The binder covered a mixed surface on a STAS domain-containing protein from Streptomyces. Acidic residues, a histidine and a phenylalanine lay on one side, and a leucine-rich stretch of helix and loop lay on the other. All structures and binding effects described here were computed and would need confirming by experiment.

Target sequence: MRIPFTVTHTRSDRGRADVLSPAGEIDHEARPALERTLDALSRPVGQVHLDMARVTFMDSAGLHFLARLELLVGLDGGRLRVTGLGAQPSRVVDLARTLPSLPDLLVSADCVR

Starting binder sequence: SRRKEKLFKLRKKQRKMVKEGASSDEAEELLNQVFPMLSDDEQEEIQSLLERASSDEIAPVLIVAMLILLR

Structure prediction before any mutation:
Amino acid sequence: MRIPFTVTHTRSDRGRADVLSPAGEIDHEARPALERTLDALSRPVGQVHLDMARVTFMDSAGLHFLARLELLVGLDGGRLRVTGLGAQPSRVVDLARTLPSLPDLLVSADCVR
Amino acid sequence: SRRKEKLFKLRKKQRKMVKEGASSDEAEELLNQVFPMLSDDEQEEIQSLLERASSDEIAPVLIVAMLILLR
Repeated sequence: MRIPFTVTHTRSDRGRADVLSPAGEIDHEARPALERTLDALSRPVGQVHLDMARVTFMDSAGLHFLARLELLVGLDGGRLRVTGLGAQPSRVVDLARTLPSLPDLLVSADCVR
Repeated sequence: SRRKEKLFKLRKKQRKMVKEGASSDEAEELLNQVFPMLSDDEQEEIQSLLERASSDEIAPVLIVAMLILLR
């Protein structure tokens, strides 16, 4: 049985720090939950920690989410920290970063595997 | 539209292929359907990536190509 996709969203003290903990597989069906999560971020965005440790798979929808999150955090002058990228998400991110036509993915983020 | 419907079908095929562990042939077939929808410059980038990637990495290349197409 497939575990349903979920996002745990914790706002810390003072309302300018957000922890996002998606779990499961990030594909097209995850988009509504991811969009609701982006809409719920404390604005202006201060610190965002994206904990990917429970994400086992992502496709292009996952890459798009990462790019959108990094853009949103950057527009507000915030800081993005990404932790727990597993083997599959890491490989997809690494390949995407080699292409000149794509925006530099996760360049401004503090990324810890 | 016809483009939107084709993109929807490609998304579904991508999901099935990666979750179920598609063969190299299946991944390449889907990539061949995506490739013509890219611009000339984007095609050159994907072709360069394919030349650098091992044969086991066609599915990740497809995922990146889909990102370019759908952005």

## Round 1: Arg11Gln

Arg11, in the binder's first helix, rested against target His28. According to the prediction, the Arg11Gln variant bound about as well as the starting design, which was retained. Glutamine still met His28, suggesting that this contact did not need a positive charge.

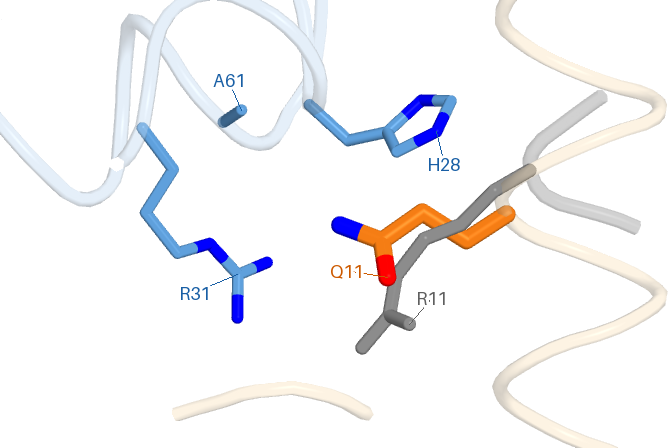
Arg11Gln near target His28, Arg31 and Ala61, with the old side chain gray, the new one orange and target residues blue. The close-ups each come from a single predicted structure, whose polar contacts are dashed; the text follows the consensus of the predictions, so the two can differ.

## Round 2: Arg15Lys, Lys19His, Glu45Gln, Met66Lys

In the binder's first helix, Arg15 formed salt bridges with target Asp27 and Glu29, and Lys19 with Glu25 and Asp27. Binder Glu45 hydrogen-bonded to target Ser101, while Met66 grazed target Ser60. Together, the four mutations gave a predicted loss of affinity and were dropped. The variant could not be placed reliably on the target. Weaker pairing with the acidic patch was plausible, but no single mutation could be blamed.

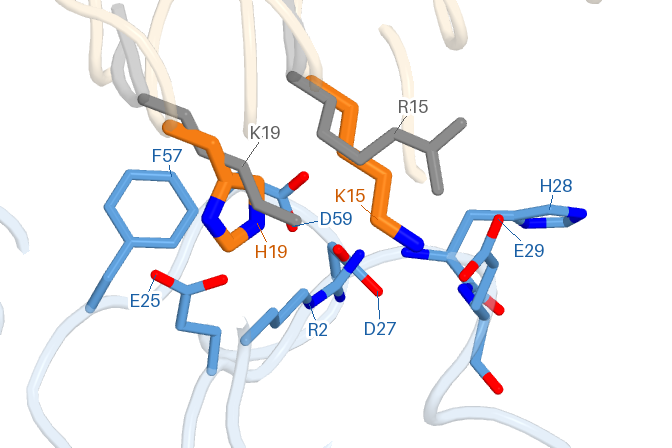
Arg15Lys and Lys19His laid onto the earlier design's pose, near target Glu25, Asp27 and Glu29.

## Round 3: Ile63Ser

Ile63, in the binder's fourth helix, sat against target Asp59 and Val92. In the presence of Ile63Ser, modelled binding appeared diminished, and isoleucine stayed. No dependable binding arrangement emerged. Small, polar serine probably could not fill the space that isoleucine had occupied beside Val92.

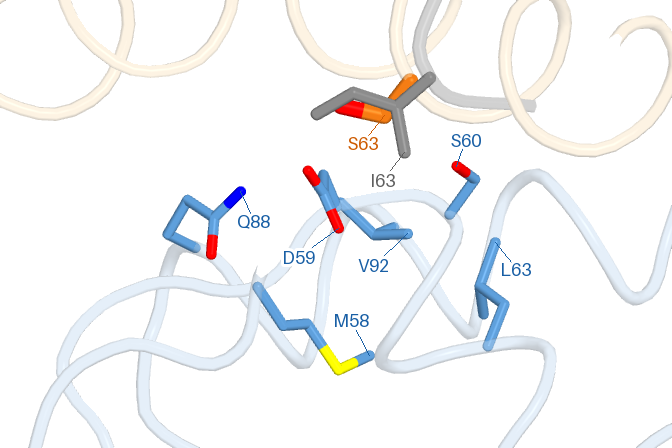
Ile63Ser near target Asp59, Ser60, Leu63 and Val92.

## Round 4: Arg15Lys, Val18Ile, Leu49Asn, Met66Gly

Binder Arg15 paired with target Asp27 and Glu29, Val18 touched Phe57, Leu49 lay against Leu95 and Leu99, and Met66 brushed Ser60. Following these mutations, predicted affinity decreased relative to the starting design, so none was kept. The variant's position on the target was uncertain. A polar asparagine facing leucines and a flexible glycine within a helix were both possible costs, though neither was tested alone.

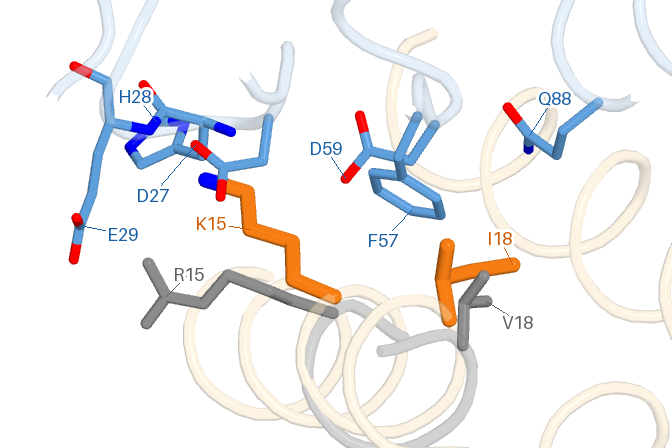
Arg15Lys and Val18Ile laid onto the earlier design's pose, near target Asp27, Glu29 and Phe57.

## Round 5: Arg15Asn, Leu49Gln, Leu67Ile, Arg71Leu

Binder Arg15 and Leu49 held the acidic and leucine contacts just described. Binder Leu67 touched target Leu63, His64 and Leu102, and the terminal Arg71 touched Leu102 and hydrogen-bonded to the Ser101 backbone. Engineered into the starting design, the mutations loosened predicted binding and were discarded. Again the placement was unreliable. Losing the charge at binder position 15 and the nonpolar side chain at 49 may have contributed.

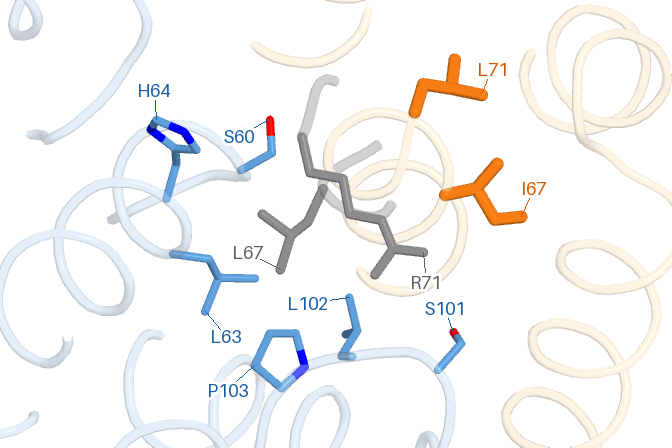
Leu67Ile and Arg71Leu laid onto the earlier design's pose, near target Leu63, His64, Ser101 and Leu102.

## Round 6: Leu67Phe

Leu67, in the binder's fourth helix, sat among target Leu63, His64 and Leu102. The predicted outcome of Leu67Phe was a large gain of affinity, making this the best design so far. Phenylalanine kept those neighbors and also reached target Ser60, although binder Arg71 slipped away from Leu102. The broad aromatic ring probably filled this largely nonpolar site more completely.

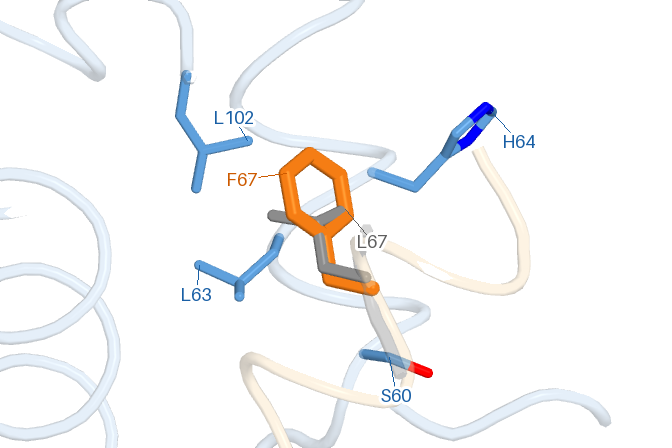
Leu67Phe near target Ser60, Leu63, His64 and Leu102.

## Round 7: Arg11Gln, Gln14Glu, Ile68Met, Arg71Leu

Binder Arg11 touched target His28, and Gln14 lay against Asp59 while hydrogen-bonding to Ser60. Binder Ile68 met Leu102, and Arg71 now only skimmed Ser101 and Leu102. According to the prediction, the variant bound better than the best design so far, and all four mutations were carried forward.

Gln11 stayed on His28, and Glu14 kept the Ser60 hydrogen bonds despite the like charge of Asp59. Met68 spanned target Leu99 and Leu102, and Leu71 settled on Pro103. Wider nonpolar coverage of this loop may have outweighed losses elsewhere, including binder Arg52's hydrogen bond to target Thr98, but the round could not apportion credit.

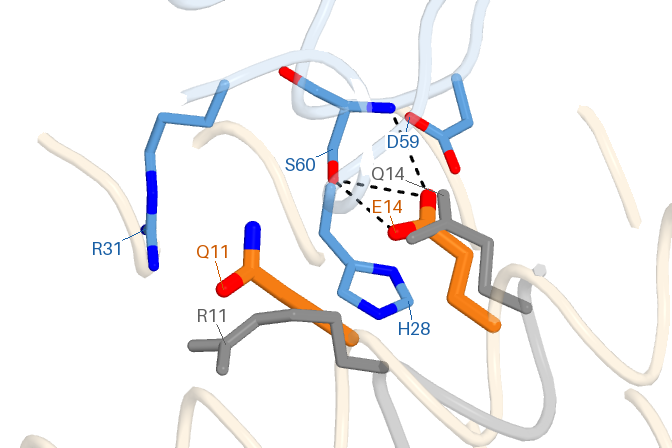
Gln14Glu and Arg11Gln near target His28, Arg31, Asp59 and Ser60.

## Round 8: Ala53Arg, Leu62Ile

Neither Ala53, in a binder loop, nor Leu62, in its fourth helix, made lasting contact with the target. The pair of mutations gave a predicted affinity gain and was adopted. The new side chains also stayed clear of the target, so the contacts did not explain the result.

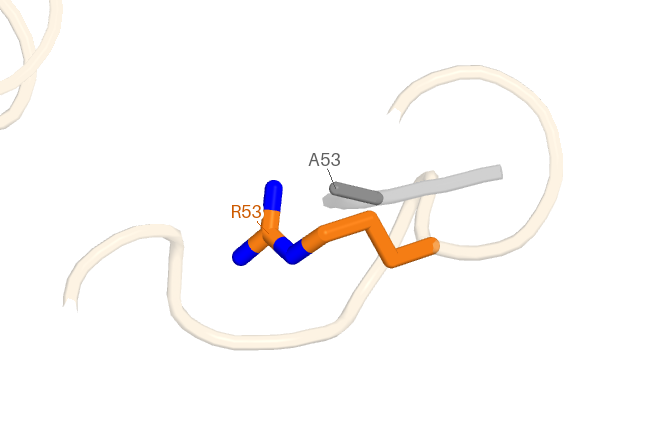
Ala53Arg, with no target residue close enough to be drawn.

## Round 9: Val18Leu

Val18, in the binder's first helix, leaned on target Phe57. In the presence of Val18Leu, modelled binding appeared essentially unaffected, and valine was retained. Leucine met the same ring, and binder Lys19 picked up a salt bridge to target Asp27. Either aliphatic side chain seemed adequate beside Phe57.

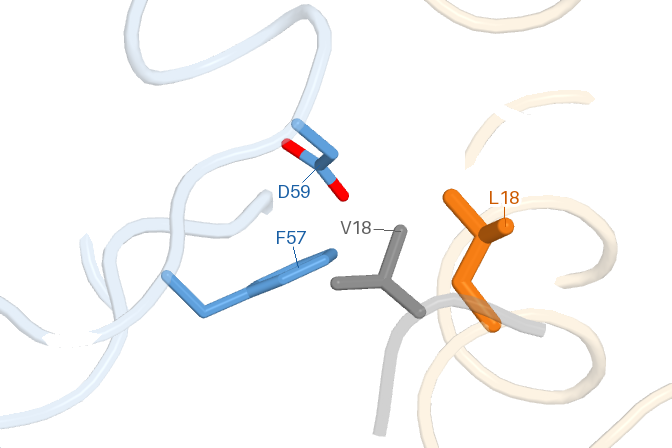
Val18Leu near target Phe57 and Asp59.

## Round 10: Pro60Ala

Pro60, in the binder's fourth helix, lay against target Arg91. Following Pro60Ala, predicted affinity was roughly maintained, and the best design so far stayed unchanged. Alanine only brushed target Val92 and Leu95, suggesting that the proline contact had contributed little.

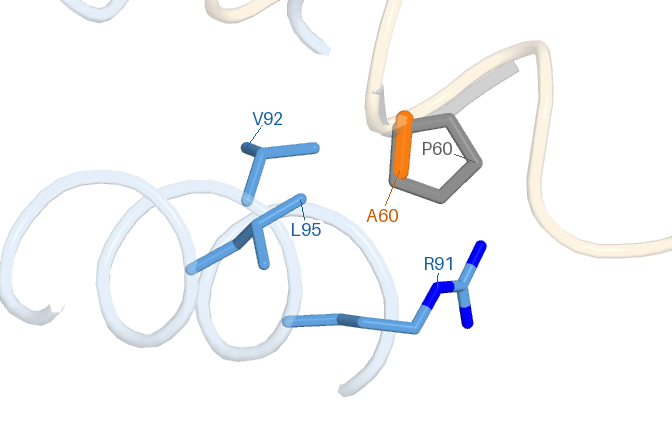
Pro60Ala near target Arg91, Val92 and Leu95.

## Round 11: Phe8Leu, Val18Leu, Pro60Lys, Met66Ile

Binder Phe8 touched target His28, Val18 touched Phe57, Pro60 touched Arg91, and Met66 made glancing contact with Ser60. Engineered into the best design so far, the mutations tightened predicted binding, and all were kept.

Leu8 and Leu18 preserved the old contacts. Lys60 reached target Val92, though it brought a positive charge near Arg91. Ile66 sat more firmly on target Ser60, which binder Phe67 also regained. Closer packing around Ser60 and Val92 may have helped, but only Val18Leu had been tried alone, with little effect.

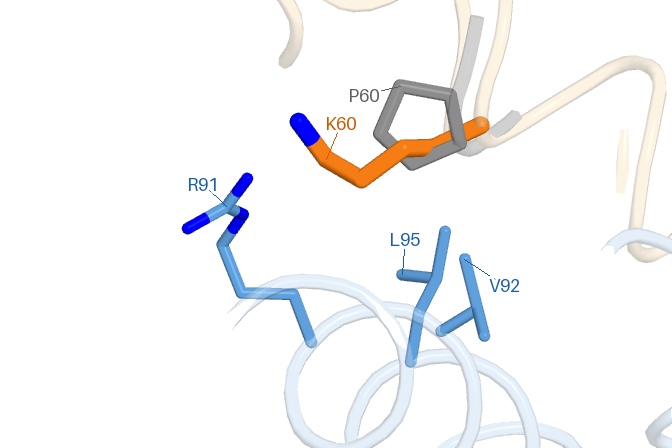
Pro60Lys near target Arg91, Val92 and Leu95.

## Round 12: Glu5Arg, Ile63Ser

Binder Glu5 had no persistent target contact, whereas Ile63 now touched target Asp59, Ser60 and Val92. The predicted outcome was a loss of affinity, and the pair was rejected. Arg5 remained off the interface. Ser63 lost Val92 and only grazed target Asp59, Ser60 and Leu63, while binder Arg15 traded its salt bridge with Glu29 for one with Glu25. Given round 3, serine was the likelier cause.

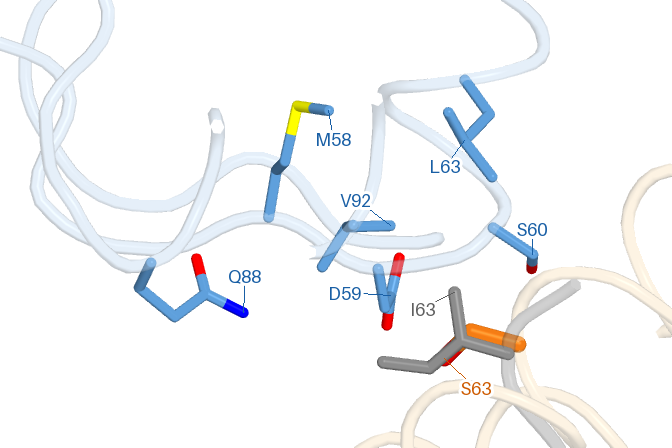
Ile63Ser near target Asp59, Ser60, Leu63 and Val92.

## Round 13: Met68Ile

Binder Met68 lay across target Leu99 and Leu102. According to the prediction, the Met68Ile variant bound worse than the best design so far, so methionine stayed. Isoleucine held only Leu99, and binder Phe67 and Leu71 both lost target Pro103. Methionine's longer, flexible chain probably fitted this loop better, which suggested that it had contributed in round 7.

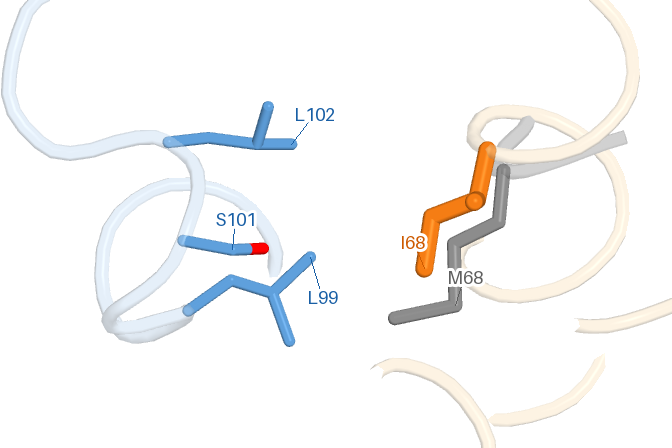
Met68Ile near target Leu99, Ser101 and Leu102.

## Round 14: Leu8Gln, Lys12Glu, Lys19Tyr, Ile63Tyr

Binder Leu8 and Lys12 both touched target His28, Lys19 formed a salt bridge with Glu25, and Ile63 met Asp59, Ser60 and Val92. The mutations gave a large predicted loss of affinity and were not kept.

Gln8 left His28, while Glu12 stayed on it. Tyr19 touched target Phe57 and replaced the Glu25 salt bridge with a hydrogen bond, and Tyr63 lost Ser60. The Arg15 bridge to target Glu29 and the Leu49 contact with target Leu95 also disappeared. Less positive charge facing the acidic patch and a poorly fitting ring at position 63 could both have mattered.

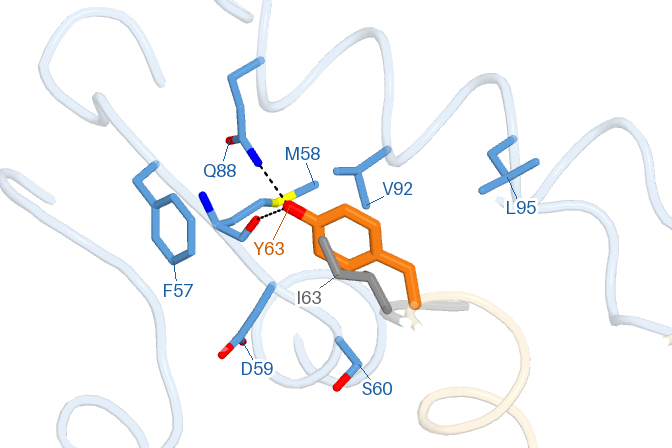
Ile63Tyr near target Asp59, Ser60, Val92 and Leu95.

## Round 15: Gln47Lys

Gln47, in the binder's third helix, did not consistently touch the target. In the presence of Gln47Lys, modelled binding appeared about the same, and glutamine was retained. Lysine also lay outside the interface, which probably explained the lack of effect.

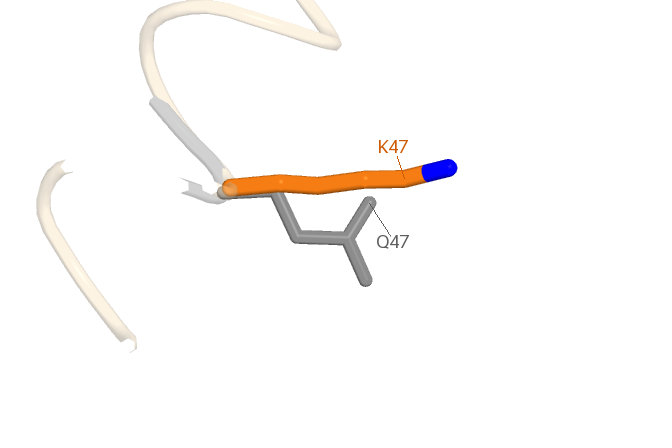
Gln47Lys, with no target residue close enough to be drawn.

## Round 16: Pro36Asp, Ile63Ser

Pro36, in the binder's second helix, lay away from the target, while Ile63 rested on target Asp59, Ser60 and Val92. Following the two mutations, predicted affinity decreased against the best design so far, and both were dropped. Asp36 made no lasting contact. Ser63 again lost Val92, and binder Arg15 again lost its bridge to target Glu29. The recurring pattern pointed to serine leaving the site underfilled.

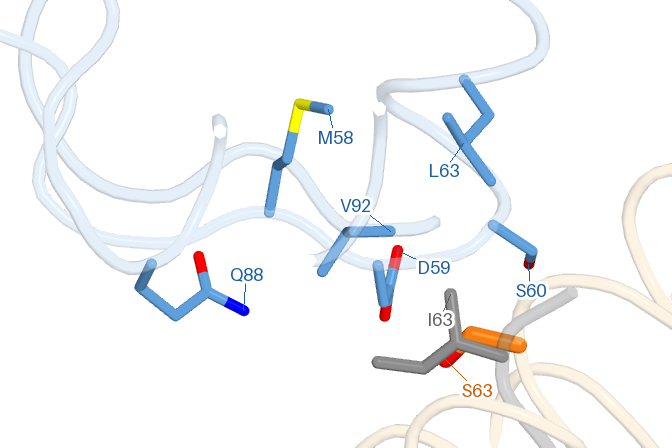
Ile63Ser near target Asp59, Ser60, Leu63 and Val92.

## The final design

The best design overall came from round 11 and included the mutations from rounds 6, 7 and 8. It was predicted to bind far better than the starting design, with a confidently modelled interface.

Final binder sequence: SRRKEKLLKLQKKERKMLKEGASSDEAEELLNQVFPMLSDDEQEEIQSLLERRSSDEIAKVIIVAIFMLLL

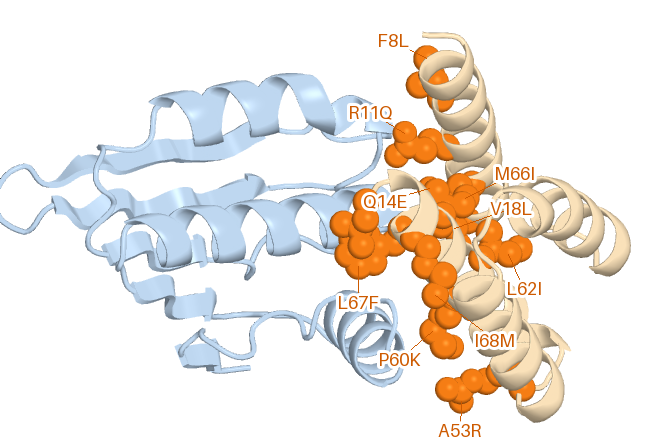
The final complex, with the target pale blue, the binder pale orange and side chains that differ from the start as orange spheres.

## What this target wants

The predictions favored close nonpolar packing by the binder's fourth helix. The clearest preferences were phenylalanine at 67, among target Leu63, His64 and Leu102; isoleucine at 63, against Val92; and methionine at 68, across Leu99 and Leu102. Binder Leu49, Val64 and Leu71 extended this coverage from target Leu95 to Pro103, although their individual contributions were not isolated.

On the polar side, the favored designs kept binder Arg15 and Lys19 opposite target Asp27, Glu29 and Glu25. They also kept hydrogen bonds from binder Gln14 or Glu14 to target Ser60, and from Glu45 to Ser101. Binder position 11 tolerated arginine or glutamine, 18 valine or leucine, and 60 proline or alanine, with lysine accepted there in combination.

The predictions argued most directly against serine at binder position 63 and a return to isoleucine at 68. Replacing Arg15 or Lys19, making position 49 polar and placing tyrosine at 63 were also disfavored, but only in variants carrying several mutations.